The nanobody covered a patch of the Bacillota UPF0246 protein GQR93_07610 where an exposed loop runs into a helix, with a second helix alongside. Hydrophobic side chains lie there among charged ones, several of them basic. All structures and changes in binding described here came from computer prediction, and none was measured.

Target sequence: MKLIISPAKKMVTNLNDFEVKDLPIYLRASQKLLKAMQELTYADAQALWHTSDKLTKTNYDQLQKMELTSRLTPAVLSFTGIQYQYMAPDILTAPALNYIQENLRILSGLYGILKPFDGVVPYRLEMQAHIPLVGMKNLYSFWGDRLYQSLNINKEPIINLASREYSKAIIPFLKPNDIFIDVVFGHLVNGQLKTRATLAKMARGEMVRFIAENQLTMVEDIKRFDSPNYVFDLKRSTAKKLVFIEKTNRSNK

Starting nanobody: DVQLVESGGGSVQAGGSLRLSCAASGKTDLIGAMGWFRQAPGKEREGVAAGAFVSGRTYYADSVKGRFTVSLDNAENTVYLQMNSLKPEDTALYYCAASERDGPFKISPSEFDYWGQGTQVTVSS

Predicted structure:
Amino acid sequence: MKLIISPAKKMVTNLNDFEVKDLPIYLRASQKLLKAMQELTYADAQALWHTSDKLTKTNYDQLQKMELTSRLTPAVLSFTGIQYQYMAPDILTAPALNYIQENLRILSGLYGILKPFDGVVPYRLEMQAHIPLVGMKNLYSFWGDRLYQSLNINKEPIINLASREYSKAIIPFLKPNDIFIDVVFGHLVNGQLKTRATLAKMARGEMVRFIAENQLTMVEDIKRFDSPNYVFDLKRSTAKKLVFIEKTNRSNK
Amino acid sequence: DVQLVESGGGSVQAGGSLRLSCAASGKTDLIGAMGWFRQAPGKEREGVAAGAFVSGRTYYADSVKGRFTVSLDNAENTVYLQMNSLKPEDTALYYCAASERDGPFKISPSEFDYWGQGTQVTVSS
């Protein structure tokens, strides 16, 4: 059973706490993207990132100094967004760490696809970036079916815990016999399922931790995810979609 | 559309040396790694050595460590195999292979996308 998740915009370098176990599998492709980004003018880079002048200046200076093979941090410890905070990879048990290395894949605009302990450097490149790089319309065209191929979906189910921005890099290449299952975290407003992006990211992080700490191998067992905040909803779920609903309908005084 | 052309095979006495080369042509801009496999008559094809263009990581089969050296020329999309202290058991058809992946996790045929036609290496006692 494989799990896919989104990266985060916020990243750190940490050279001391955990060893890098491998390198990204498409590093030649990543190097080509990096070189194209380093050739952008400041104005084009600002347009790529949609950032203030202050943040653009910092990012642009860092971009010019980037090297993909030195000062590496394990990917799962380099991303620091709310999803990764709630996954808490730095406190997982040894069996859970081994589980995520084998079964978790992080999608990335720059690297394509990452194992948790692949060595990365901080970067800023969203998968849905609009500026043509390397002669391609967008990054979805650049990566093509490479990310789908690297997941080896024919052997096992894929559990989608990624945002739509990132899952769009996989979904168009799915074949009829592939098992690809969406996981949705939401709440009910007048009987209609609604989602909140921040709460969904928290829940996705918790779900990865739950699956890893319990060494789950069967999709059916994911339905047993019982956080303080969510319960599985059979009525809204299908064979390809697992829906979890917030428990918190109590009035705040 | 990647084409691989091997050269440098031949016959040599035990203890001798040979240098194989393989140039990639066609759509080579995303080739991440190149390497060498070999197949003796009646045996399965086995991985010998491989290298990655960006990371510089190398792999060697245990049977060739210390005797063979793989190297890459990034500008020419070319891999070399320097084979020293050759033994009769090194006799095989040597295949060049290329992958879009950066570096071998394990040298197996399934990890490589493109193949050359092979060059014969014969080591006499």

Residues are numbered sequentially along each chain, not by an antibody scheme. Every mutation was in the nanobody and was made on the current lead.

## Round 1: position 33

The mutation p.Ala33Ser changed a CDR1 residue with no stable target contact. The variant ranked higher and became the current lead. Serine made no stable contact either, so the interface did not explain the gain.

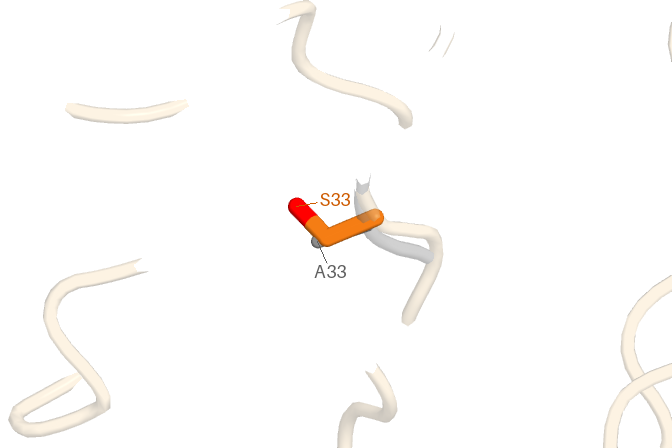
The site of p.Ala33Ser, with no target residue near enough to draw; close-ups show old side chains in gray, new ones in orange and target residues in blue. Throughout, dashed lines are the polar contacts of just the one model drawn; a bond that most other predictions lack is treated as absent in the text.

## Round 2: position 29

In CDR1, p.Asp29Gln replaced the salt-bridge partner of target Lys32. This design was predicted to bind worse. Glutamine only rested against Lys32, and the lost charge pairing probably outweighed new hydrogen bonds between nanobody Asn74 and target Arg28.

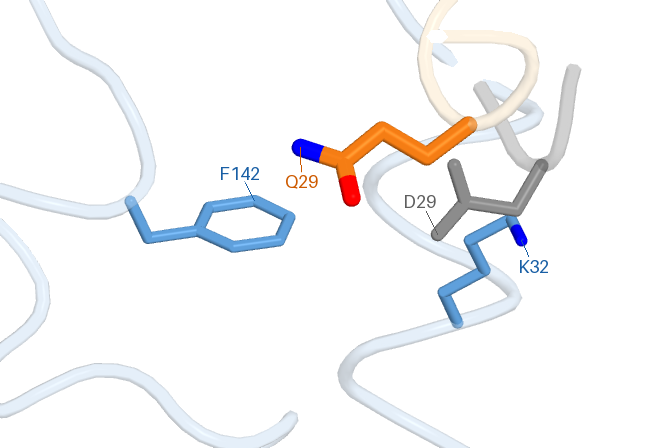
p.Asp29Gln with target Lys32 and Phe142.

## Round 3: position 54

The CDR2 valine changed by p.Val54Tyr lay against target Leu27, Arg28 and Gln31. The variant ranked far lower. Tyrosine kept those neighbours, hydrogen-bonded to Gln31 and reached target Leu68 and Thr69, while nanobody Leu30 lost touch with target Ala29. The ring may have been too bulky to let the nanobody sit as before.

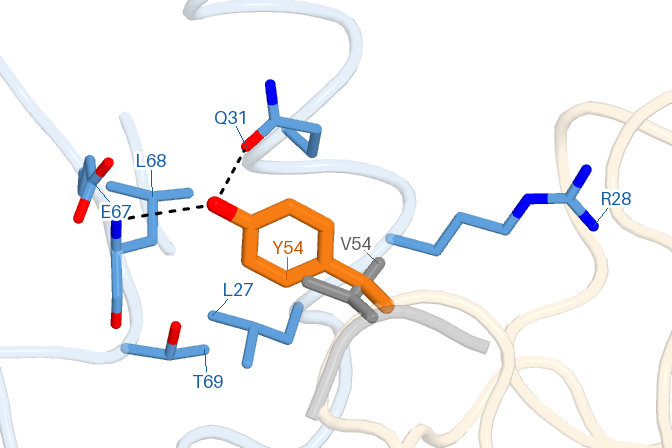
p.Val54Tyr with target Leu27, Arg28, Gln31, Leu68 and Thr69.

## Round 4: position 101

Next, p.Arg101Ile replaced a CDR3 arginine that only grazed target Ile25. It underperformed by a wide margin in silico. Isoleucine packed against Ile25, so the contacts offered no clear cause. A long, charged side chain may suit this position in the loop better than a branched hydrophobic one.

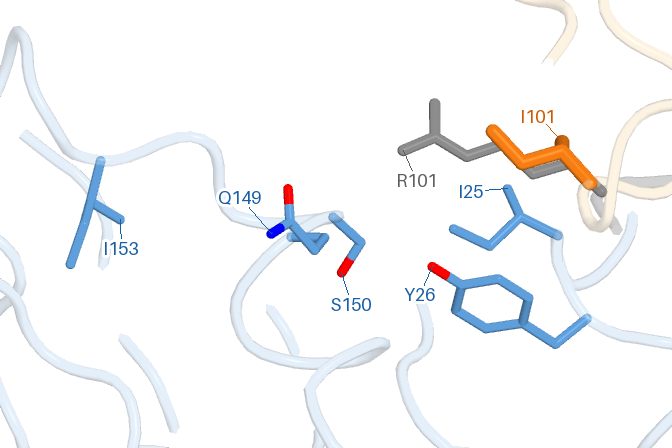
p.Arg101Ile with target Ile25, Tyr26, Gln149, Ser150 and Ile153.

## Round 5: positions 30, 54 and 55

This round combined p.Leu30Phe in CDR1 with p.Val54Phe and p.Ser55Asp in CDR2. Leu30 had touched target Ala29, Val54 had lain against the start of the same helix, and Ser55 had brushed target Leu23, Leu27 and Thr69. Predicted binding was much worse.

Phe30 extended to target Phe142, Trp143 and Arg146, and Phe54 to target Leu68 and Thr69. Asp55 merely skimmed Leu23, and nanobody Arg57 lost its salt bridge to target Asp22. No single mutation could be blamed, although the ring at 54 echoed round 3.

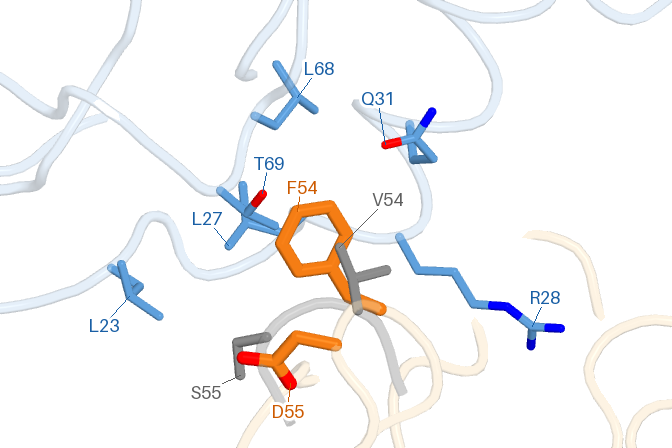
p.Val54Phe and p.Ser55Asp with target Leu23, Leu27, Arg28, Gln31, Leu68 and Thr69.

## Round 6: position 57

With p.Arg57Leu, CDR2 exchanged an arginine that paired with target Asp22 and leaned on target Leu23. The design ranked lower. Leucine could not form the salt bridge and hardly reached Leu23, suggesting that both charge and length mattered.

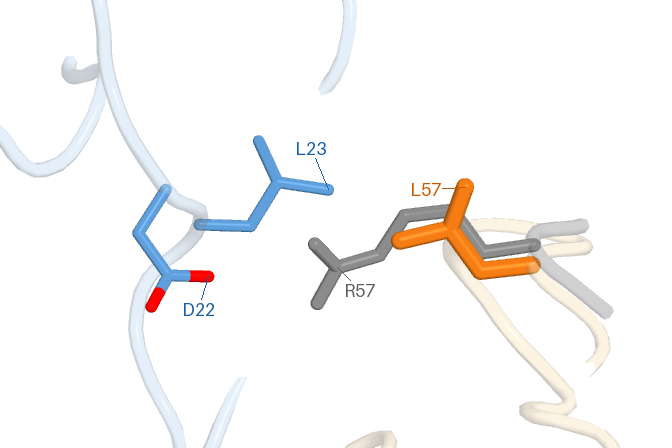
p.Arg57Leu with target Asp22 and Leu23.

## Round 7: position 29

The mutation p.Asp29Arg reversed the charge of the residue paired with target Lys32. It underperformed the current lead in silico. Arginine packed against target Lys32 and Met136 but brought its positive charge close to target Arg146. Together with round 2, this suggested that the basic patch favors an acidic partner.

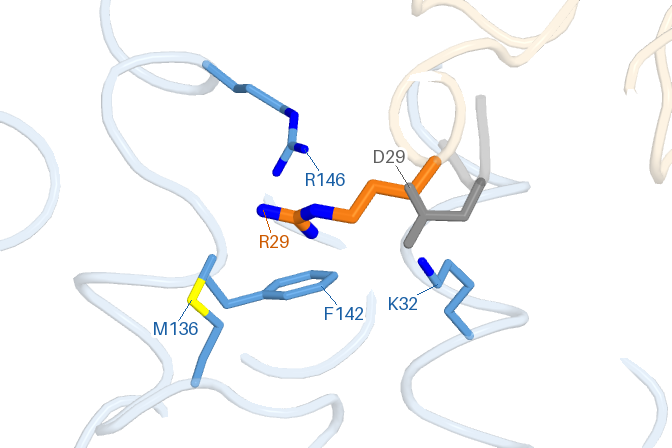
p.Asp29Arg with target Lys32, Met136, Phe142 and Arg146.

## Round 8: position 100

In CDR3, p.Glu100Val replaced the glutamate that formed a salt bridge with target Arg146. The variant was predicted to bind worse. Valine settled against target Ile25, nanobody Asp29 switched from target Lys32 to Arg146, and nanobody Arg57 lost its pairing with target Asp22. One acid apparently could not serve both basic residues.

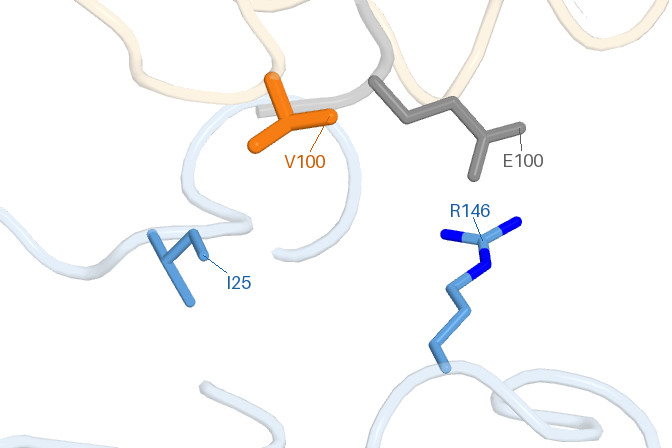
p.Glu100Val with target Ile25 and Arg146.

## Round 9: positions 30, 31 and 101

Here p.Leu30Phe and p.Ile31Leu accompanied p.Arg101Ser. Leu30 had contacted target Ala29, the Ile31 backbone had hydrogen-bonded to target Arg28, and Arg101 had grazed target Ile25. The combination ranked far lower.

Phe30 again reached target Phe142, Trp143 and Arg146, Leu31 kept the backbone bond, and Ser101 scarcely met Ile25. Bulk at 30 or the lost charge at 101 could have been responsible, but the effects were not separated.

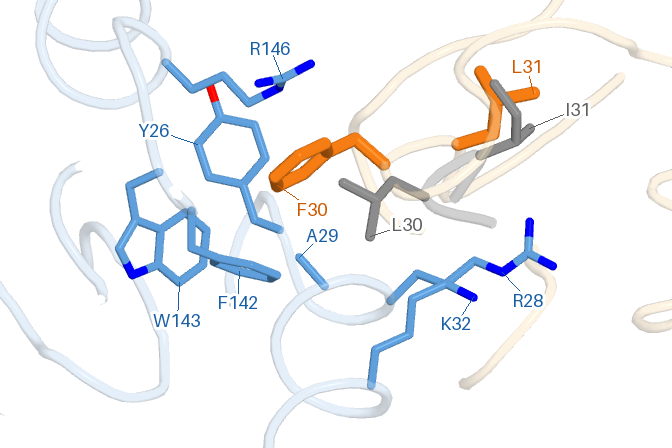
p.Leu30Phe and p.Ile31Leu with target Tyr26, Arg28, Ala29, Lys32, Phe142, Trp143 and Arg146.

## Round 10: position 55

The serine replaced by p.Ser55Glu made only glancing contact with target Leu23, Leu27 and Thr69. The model predicted much worse binding. Glutamate packed against Leu23, while nanobody Arg57 lost that contact and nanobody Glu100 lost its salt bridge to target Arg146. A larger, charged group beside these leucines probably disturbed the wider fit.

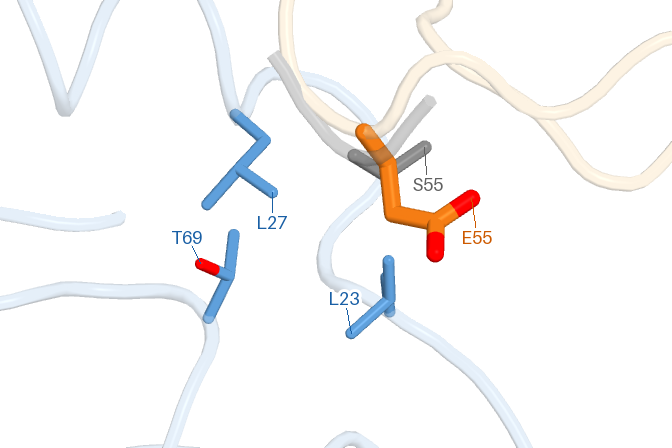
p.Ser55Glu with target Leu23, Leu27 and Thr69.

## Round 11: position 102

In CDR3, p.Asp102Glu lengthened a residue that touched target Leu27 and shared a backbone-to-backbone hydrogen bond with target Ile25. It outperformed the current lead in silico and took its place. Glutamate preserved both interactions and also packed against Ile25, as did nanobody Arg101. The extra methylene probably allowed a closer fit along the target loop without a change in charge.

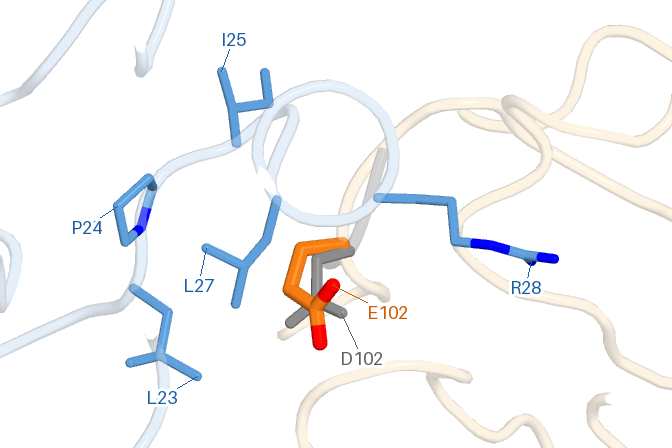
p.Asp102Glu with target Leu23, Pro24, Ile25, Leu27 and Arg28.

## Round 12: positions 31, 101 and 103

The mutations p.Ile31Leu, p.Arg101Lys and p.Gly103Leu were made together. The Ile31 backbone had bonded to target Arg28, Arg101 had rested on target Ile25, and Gly103 in CDR3 had no lasting contact. The design ranked higher, and all three were carried forward.

Leu31 and Lys101 kept their predecessors' contacts, and Leu103 made no stable one. Nanobody Val54 gained packing against target Gln31, while nanobody Glu102 left target Leu27. These small shifts did not clearly explain the gain or credit any one mutation. Lysine did retain the positive charge removed in rounds 4 and 9.

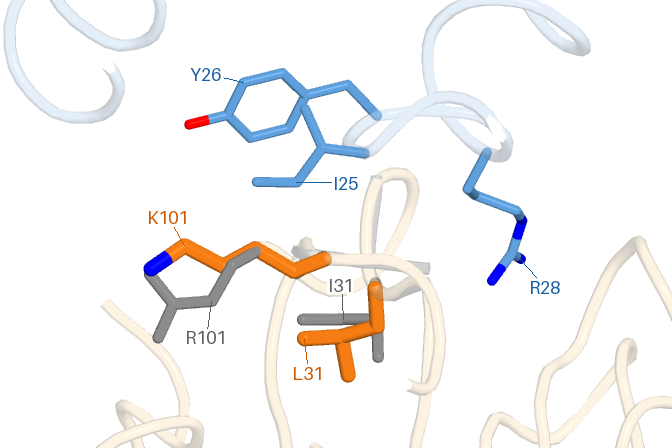
p.Arg101Lys and p.Ile31Leu with target Ile25, Tyr26 and Arg28.

## Round 13: positions 28, 30 and 105

This round joined p.Thr28Glu and p.Leu30Val in CDR1 with p.Phe105Tyr in CDR3. Leu30 had packed against target Ala29 and Lys32, while Thr28 and Phe105 had brushed target Arg28 and Lys21, respectively. The variant underperformed badly in silico.

Neither Glu28 nor Tyr105 held a contact, and the shorter Val30 only skimmed its target neighbours. Looser packing at 30 was a plausible cause, though it was not tested alone.

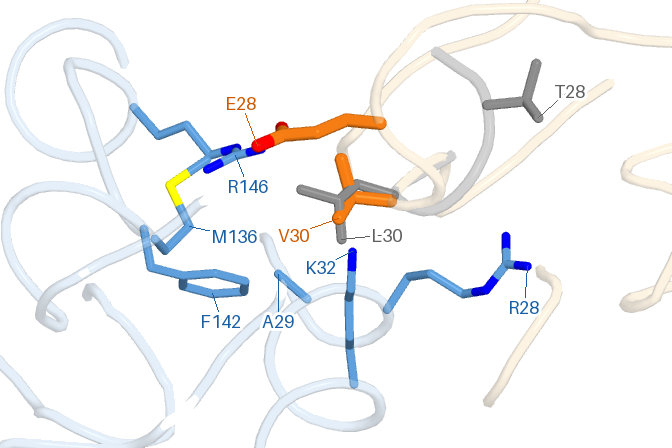
p.Leu30Val and p.Thr28Glu with target Arg28, Ala29, Lys32, Met136, Phe142 and Arg146.

## Round 14: positions 55, 57 and 102

Aromatic rings came in through p.Ser55Tyr, p.Arg57Tyr and p.Glu102Trp. Ser55 had lightly touched target Leu23, Leu27 and Thr69, Arg57 had engaged target Asp22 and Leu23, and Glu102 had lain along target Leu23 and Ile25. The design was predicted to bind far worse.

Tyr55 packed against Leu23 and Thr69, Trp102 kept the glutamate's contacts, including the backbone bond, and Tyr57 had no stable partner. The lost salt bridge and crowding at 55 would both fit earlier rounds, but neither was isolated here.

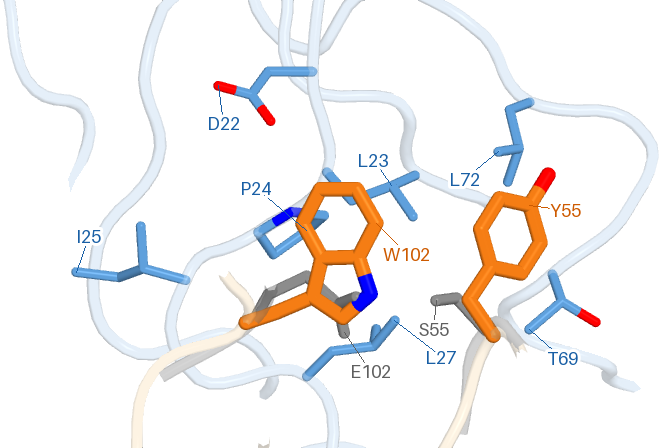
p.Glu102Trp and p.Ser55Tyr with target Asp22, Leu23, Pro24, Ile25, Leu27, Thr69 and Leu72.

## The best design

The design from round 12 was the best overall, carrying p.Ile31Leu, p.Ala33Ser, p.Arg101Lys, p.Asp102Glu and p.Gly103Leu. It ranked far higher than the starting nanobody, and its interface was predicted with confidence.

Final nanobody: DVQLVESGGGSVQAGGSLRLSCAASGKTDLLGSMGWFRQAPGKEREGVAAGAFVSGRTYYADSVKGRFTVSLDNAENTVYLQMNSLKPEDTALYYCAASEKELPFKISPSEFDYWGQGTQVTVSS

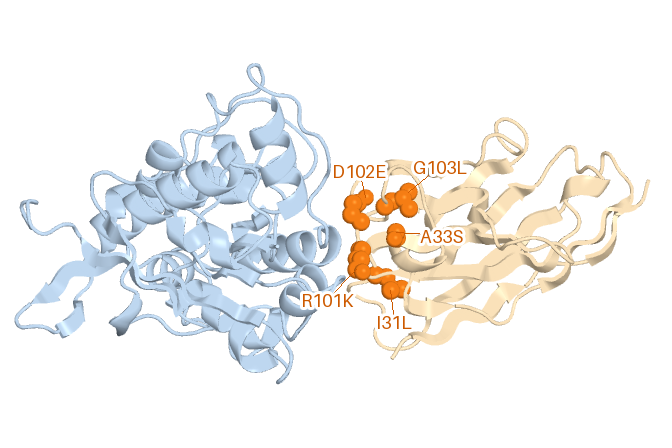
The final complex, with the target in pale blue, the nanobody in pale orange and the changed side chains as orange spheres.

## What the target wants

The predictions favored three salt bridges: nanobody Asp29 to target Lys32, nanobody Glu100 to target Arg146, and nanobody Arg57 to target Asp22. Every replacement of these nanobody residues ranked lower.

Along the target loop, they favored glutamate at nanobody position 102, with its backbone bonded to target Ile25, and a long basic residue at 101. Target Arg28 was held by the nanobody's Leu31 backbone, Phe53 and framework Asn77. Moderate aliphatic side chains, nanobody Leu30 and Val54, suited the helix, and a small serine suited position 55. Ser33 also helped the ranking, without a stable target contact.

The predictions disfavored aromatic bulk at 54, larger or acidic residues at 55 and isoleucine at 101. Changes at 30 also fared poorly, though they were tried only in combination. Extra contacts often accompanied worse predicted binding, so the favored designs kept the charge pairs and adjusted the fit around them.